Substitutions in a nanobody against a Nocardia recombinase domain

The target is a resolvase/invertase-type recombinase catalytic domain-containing protein from Nocardia.

Target sequence: MIYGYARAAHPWDLTVEVVSLRRSGCDHVFHDAYTEDDPREDWAQLIERVQPGDTIRFVEFDRVARDTDEAVFILDGLTELGVQTEFLVHRH

Starting nanobody, numbered sequentially along the chain: QVQLQESGGGLVQAGGSLRLSCAVSGISVSKSNMYWYRQAPGKQRELVAIIFFDDFTRYADSAKGRFTISRDNTKNTVYLQMDNLKPEDTAVYYCNAKSLSGRYWGQGTQVTVSS

Modelled complex:
């Protein structure tokens, strides 16, 4: 399974990310909006659903987390689950 | 120095429950991913549960619906509630933390489930 995950503050931007991930070949795209009260319900479902050998695809690295240190923790946890991560846009 | 100390293991009959604790010093559990692993005799260590730094959780298939990982940031302690225990759950259980300073292991606590 290749899952996409999108997160954006504005609904229009979120729609653009979801479309980009679907066009890239994701089997299913999860998404959350940035709000003060958003518990990231889709992320919780995605984390529970992934299996070893699955891939999570993001548009770019900063969609994992805004803080680089926090992104390292998330990616480490996914690696321990046997889950691969991919990015549509490579930043360097 | 960073120390992880597991406790709460023991002998229990099948169908019973145990609560494991991992007391942490030297790092903050609120700024770490926290993991429970287990290793049965003659088997490879396997991941049981994760609680990410931001409180999202994930369980191995063998633990889903029976085990619950949690943490208490004020006590700097991580827990594994284990319900409906089976003989297959017999293992040494290890706490593990991933923080910015590195990865740290406890020494383990034995869990034995009798049939």
């Amino acid at each position: 399974m290749i899952y996409g995950y999108a997160r954006a503050a504005h609904p229009w931007d979120l729609t653009v990310e979801v479309v980009s991930l679907r066009r890239s070949g994701c089997d299913h795209v999860f998404h959350d909006a940035y709000t003060e009260d958003d518990p990231r319900e889709d992320w919780a479902q995605l984390i529970e659903r992934v299996q070893p050998g699955d891939t999570i695809r993001f548009v770019e690295f900063d969609r994992v987390a805004r803080d680089t240190d926090e992104a390292v923790f998330i990616l480490d946890g996914l690696t321990e689950l046997g889950v691969q991560t991919e990015f549509l846009v490579h930043r360097h | 120095q960073v120390q992880l100390q597991e406790s709460g293991g023991g002998l229990v009959q099948a169908g019973g429950s145990l609560r494991l604790s991992c007391a942490v010093s030297g790092i903050s559990v609120s700024k770490s991913n926290m993991y429970w692993y287990r290793q049965a005799p003659g088997k490879q260590r396997e991941l049981v549960a994760i609680i990410f730094f931001d409180d999202f959780t994930r369980y191995a298939d063998s633990a889903k619906g029976r085990f619950t990982i949690s943490r208490d940031n004020t006590k700097n302690t991580v827990y594994l509630q284990m319900d409906n225990l089976k003989p297959e759950d017999t293992a040494v259980y290890y706490c593990n933390a991933k923080s910015l300073s590195g990865r740290y292991w406890g020494q383990g606590t034995q869990v034995t489930v009798s049939s």

All structures and binding effects described here, however plausible, are computed and have not been measured.

Round 1 pairs Y35L in CDR1 with L100T in CDR3, and the predicted result is a loss in affinity. In the starting design, Y35 hydrogen-bonds to target D76 and lies against G77 and E80, while L100 touches target D69 and F73. Both replacements are smaller, but the variant has no reliable pose and neither can be singled out. The starting design remains the template, the best design so far, on which each round builds.

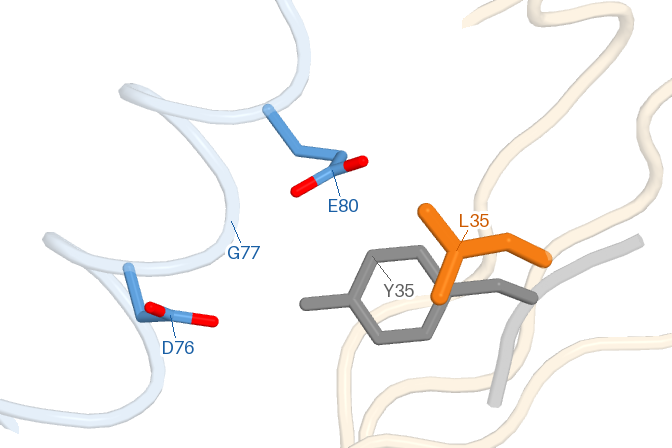
Y35L beside target D76, G77 and E80, with the old side chain gray, the new one orange and target residues blue. These views use one predicted model apiece and draw its polar contacts as dashes; the description keeps to bonds found in a majority of the models.

Swapped into the template in round 2, F52Y and F56L are predicted to impair binding severely. In CDR2, F52 rests on target I74 and G77, and F56 on target R40, W43 and A44. The added hydroxyl or the lost ring could be responsible, but the variant cannot be placed with confidence. Both are discarded.

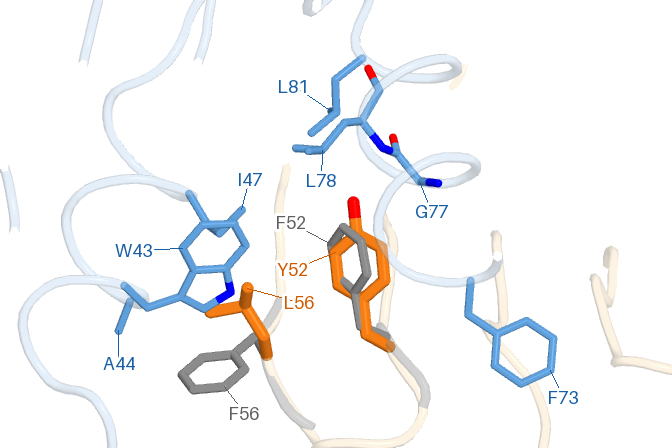
F52Y and F56L overlaid on the template's pose, near target W43, A44, I47, F73, G77, L78 and L81.

In round 3, the expected effect of R103E on affinity is strongly detrimental. R103, in CDR3, forms a salt bridge with target D76. No dependable pose emerges for glutamate, which would probably be repelled by this acidic stretch of helix. Arginine stays.

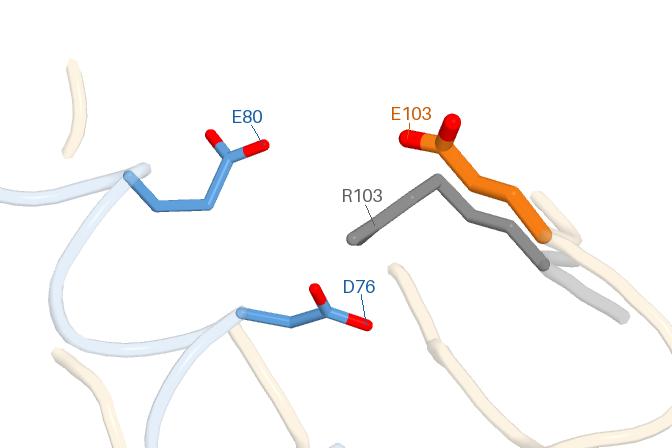
R103E with target D76 and E80.

With K98F present in round 4, the binder's hold on the target is predicted to tighten greatly. In CDR3, K98 lies against target D76 without forming a salt bridge. Phenylalanine keeps that contact and reaches target V72 and F73, so the gain probably comes from covering nonpolar helix surface. Binder Y35 also gains a hydrogen bond to the target's G77 backbone, while binder L47 leaves E80. This variant becomes the template.

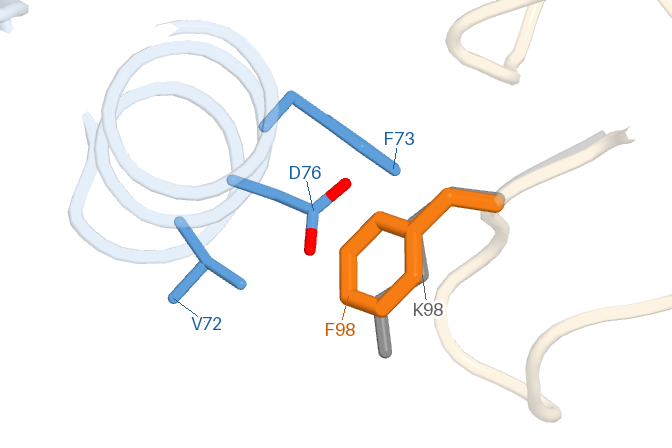
K98F with target V72, F73 and D76.

The round 5 binder, with S32T and F53L, is expected to bind far less avidly than the template. S32 in CDR1 only grazes target F73, whereas F53 in CDR2 sits against target E70, F73 and I74. Losing that ring is a plausible cause, but the pose is uncertain and the added branch at position 32 may also matter. Neither is kept.

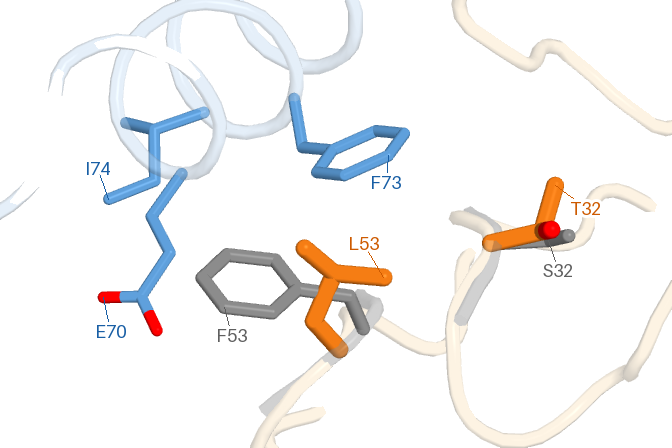
S32T and F53L overlaid on the template's pose, beside target E70, F73 and I74.

In round 6, S32I is predicted to weaken binding sharply and is rejected. Serine's marginal contact with target F73 does not explain so large an effect, and the variant gives no trustworthy pose. A branched side chain may crowd or distort CDR1, which would also fit the threonine result.

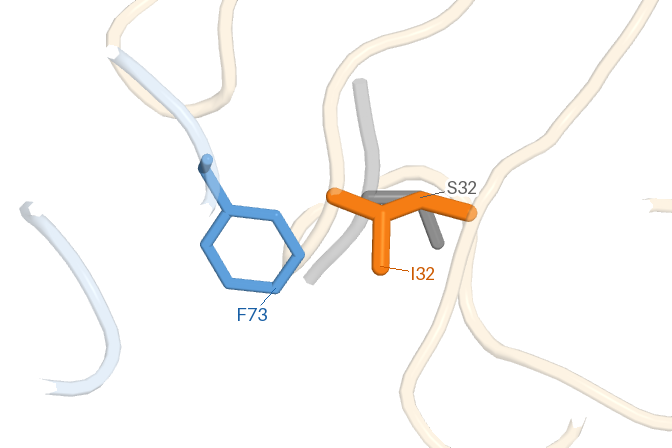
S32I overlaid on the template's pose, next to target F73.

Round 7 tests F56Q, and the prediction is a large loss in affinity. Glutamine makes no stable contact in place of the ring's packing against target R40, W43 and A44. The pose shifts, binder N33 stops packing against target F73, and binder Y35 loses its hydrogen bonds to target D76 and G77. F56, which appears to anchor the binder, is retained.

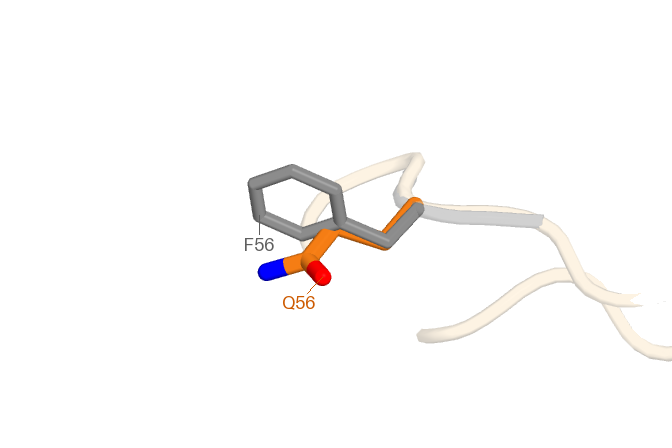
F56Q with the template overlaid on the new pose, where no target residue is close enough to be drawn.

Introduced in round 8, F52W is predicted to boost binding. Tryptophan keeps the contacts with target I74 and G77, extends to I47, L78 and L81, and hydrogen-bonds to the backbone at F73 and I74. The larger ring seems to fill the hydrophobic space between the helices, outweighing a lost hydrogen bond from binder K64 to the target's E48 backbone. The template now includes W52.

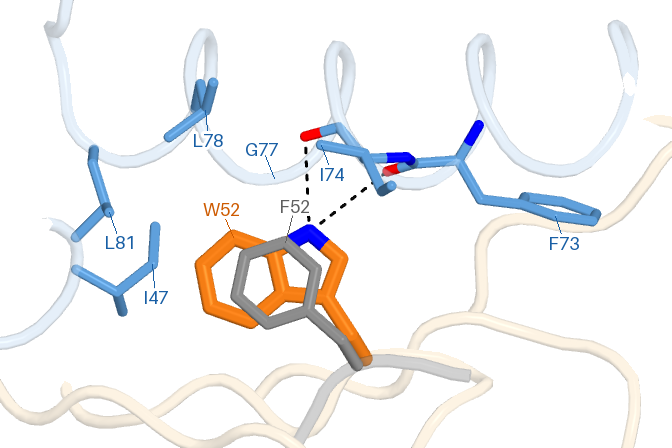
F52W among target I47, F73, I74, G77, L78 and L81.

Round 9 repeats F56Q on the new template, and its expected effect on affinity is strongly detrimental. This time no reliable pose is found. W52 apparently cannot compensate for removing the ring from target R40, W43 and A44, so F56 stays.

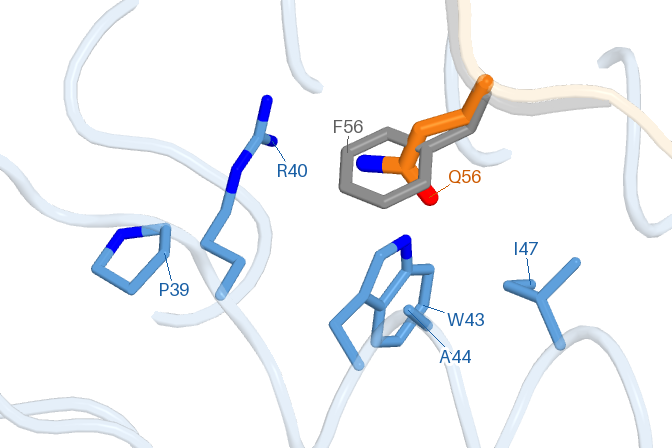
F56Q overlaid on the template's pose, near target P39, R40, W43, A44 and I47.

With N33M and F53L present in round 10, the binder's hold is predicted to loosen greatly. N33, in CDR1, touches target F73 and hydrogen-bonds to its backbone, a bond methionine is poorly suited to make. Leucine again removes the ring beside target E70, F73 and I74. The pose is unresolved, and although F53L also featured in round 5, its own effect is not isolated. Both are dropped.

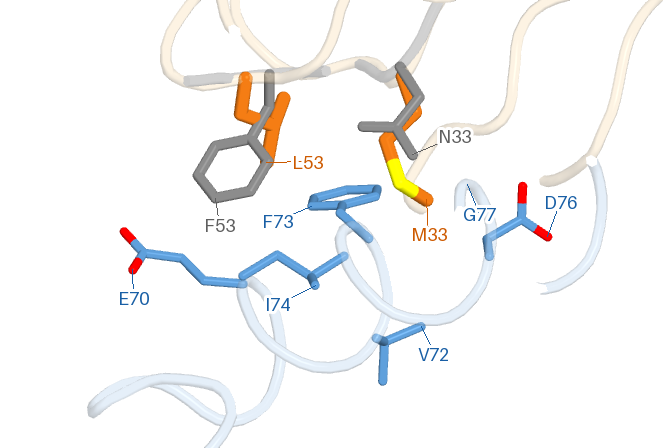
N33M and F53L overlaid on the template's pose, near target E70, V72, F73, I74, D76 and G77.

The round 11 binder, with S99A and L100K in CDR3, is expected to bind more avidly than the template. Alanine, like serine, only brushes target F73. Lysine trades leucine's packing against target D69 and F73 for a salt bridge with D69, while binder W52 loses contact with L78. The charge pair is a plausible source of the gain, but the substitutions are not tested separately. Both enter the template.

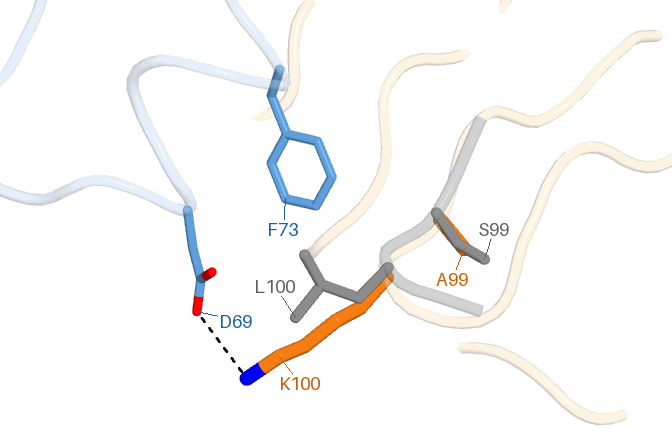
S99A and L100K with target D69 and F73.

In round 12, W52V is predicted to weaken binding sharply. Valine touches only target I74 and makes none of tryptophan's backbone hydrogen bonds. CDR2 appears to rearrange: binder F53 leaves I74, and binder D54 and F56 leave R40. Binder D55 instead pairs with target R40 and hydrogen-bonds to W43, but approaches the like-charged E70. Valine is probably too small to support the loop, and is rejected.

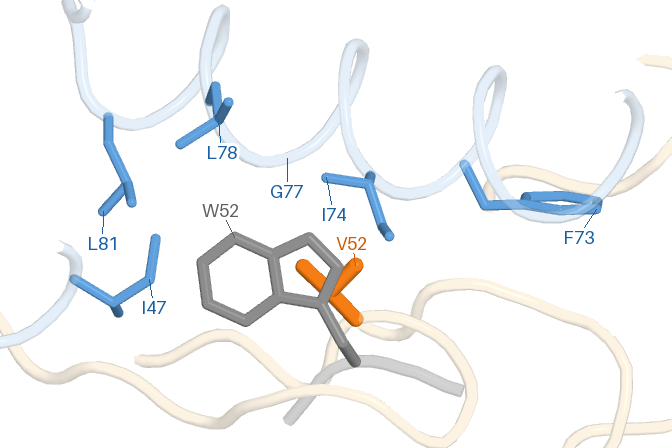
W52V among target I47, F73, I74, G77, L78 and L81.

Round 13 tests F53W, and the prediction is a loss in affinity. The larger ring still meets target E70 and F73, but both it and binder W52 lose contact with I74. The extra bulk may keep the loop from settling onto the helix. F53 is retained.

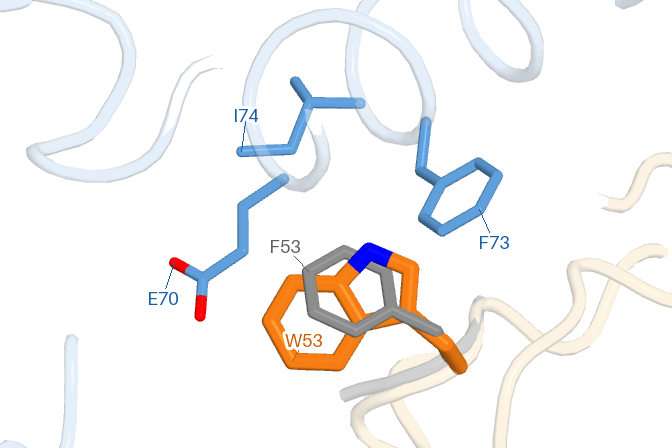
F53W with target E70, F73 and I74.

Swapped into the template in round 14, W52M is predicted to impair binding. Methionine reaches target I74 and G77, but misses I47, L81 and the backbone hydrogen bonds. Binder F56 gains target I47, yet it and binder D54 lose R40, and binder I50 leaves G77. A flexible hydrophobic chain seems an incomplete replacement for the broad ring, so W52 stays.

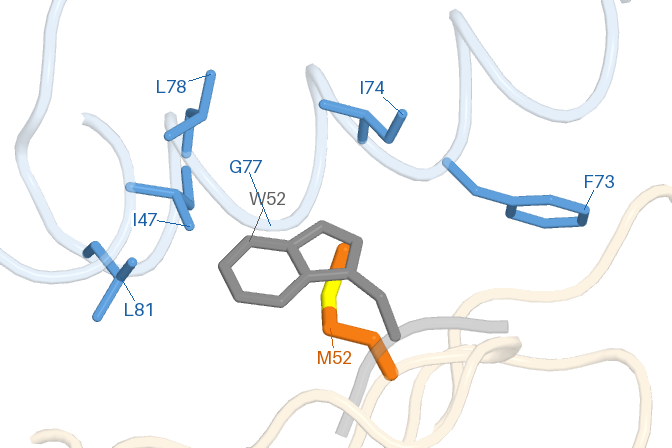
W52M among target I47, F73, I74, G77, L78 and L81.

In round 15, the expected effect of W52F on affinity is detrimental. The restored phenylalanine contacts only target I74 and G77, and nothing changes elsewhere. This mirrors round 8 and suggests that tryptophan's reach and ring NH matter beyond aromatic character alone. The template is unchanged.

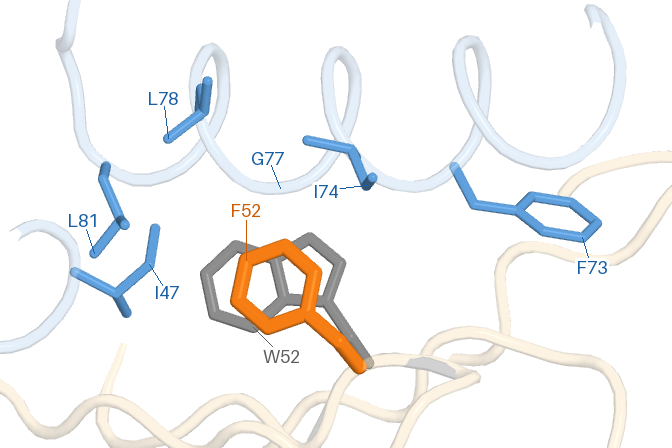
W52F among target I47, F73, I74, G77, L78 and L81.

With D54F present in round 16, the binder's hold is predicted to loosen greatly. This CDR2 position gives up its salt bridge with target R40 and leans against E70 instead. Binder W52 and F53 both lose target I74, and binder F56 loses R40. The ring probably displaces its neighbors as well as removing a charge pair, and is not kept.

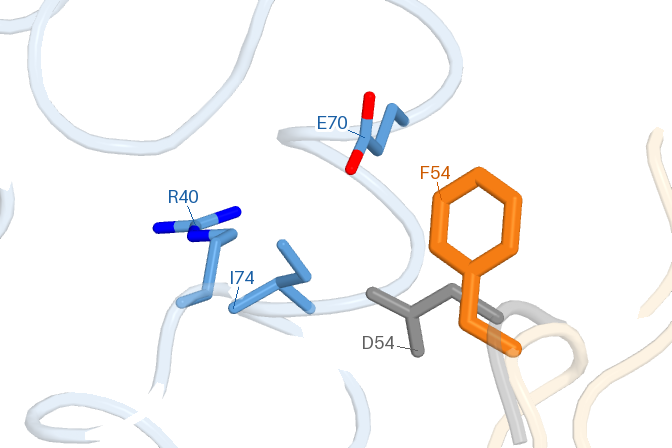
D54F with target R40, E70 and I74.

The round 17 binder, with Y35F, is expected to bind about as avidly as the template. The ring still lies against target G77 and E80, but the hydrogen bonds to D76 and the G77 backbone disappear. Binder N33 gains a hydrogen bond to D76 and binder R103 gains contact with E80, which may compensate. The hydroxyl appears dispensable, but with no gain the template keeps Y35.

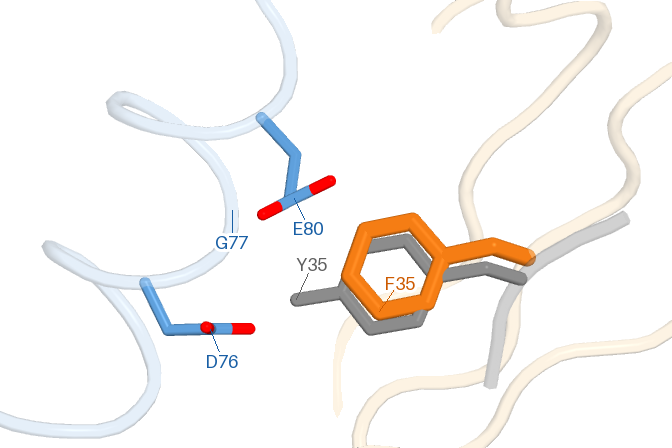
Y35F with target D76, G77 and E80.

In round 18, F53Y and D54G together are predicted to weaken binding. Tyrosine keeps target E70 and F73 but loses I74, as tryptophan did, and glycine gives up the salt bridge with target R40 without making a lasting contact. Either could account for the decline, and neither is adopted.

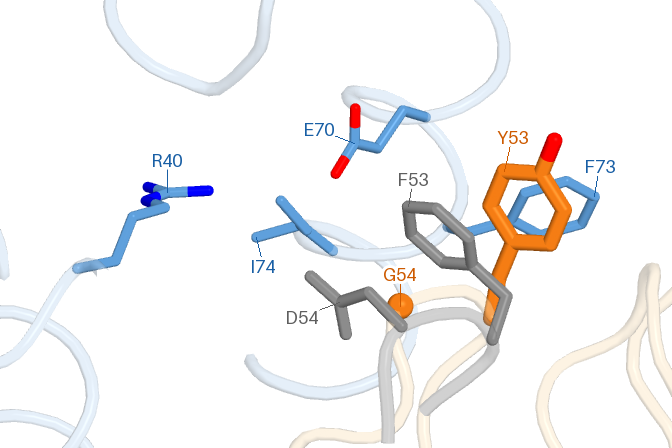
F53Y and D54G with target R40, E70, F73 and I74.

The best design overall is the round 11 variant, which carries F52W, K98F, S99A and L100K. It has a confidently modelled interface and is predicted to bind far better than the starting nanobody.

Final sequence: QVQLQESGGGLVQAGGSLRLSCAVSGISVSKSNMYWYRQAPGKQRELVAIIWFDDFTRYADSAKGRFTISRDNTKNTVYLQMDNLKPEDTAVYYCNAFAKSGRYWGQGTQVTVSS

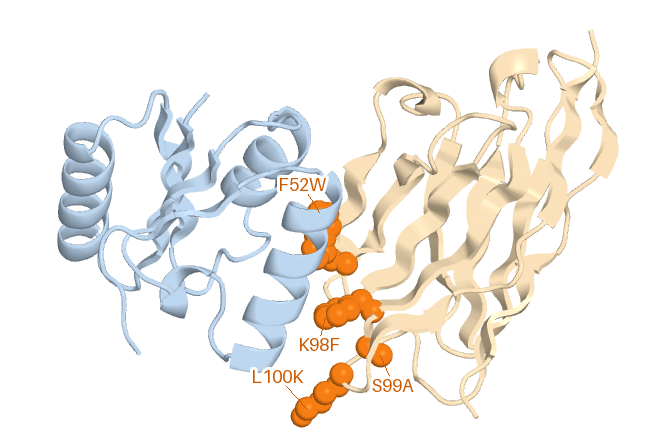
The final complex, with the target pale blue, the binder pale orange and side chains that differ from the start as orange spheres.

For this target, the predictions favor aromatic side chains over the helical surface. Binder position 52 does best with tryptophan, which spans target I47, I74, G77 and L81. Phenylalanine suits position 98 against target V72 and F73, position 53 against I74, and position 56 against W43 and A44. Position 35 accepts tyrosine or phenylalanine. Around this core, the favored design has complementary charges: binder D54 pairs with target R40, K100 with D69, and R103 with D76 and E80. Binder N33, Y37, I50, R58 and K64 also contact the target, but none is varied alone.

The predictions argue against a smaller residue at binder position 52, tryptophan at 53, glutamine at 56, a bulky ring at 54, a large branched side chain at 32, and a negative charge at 103.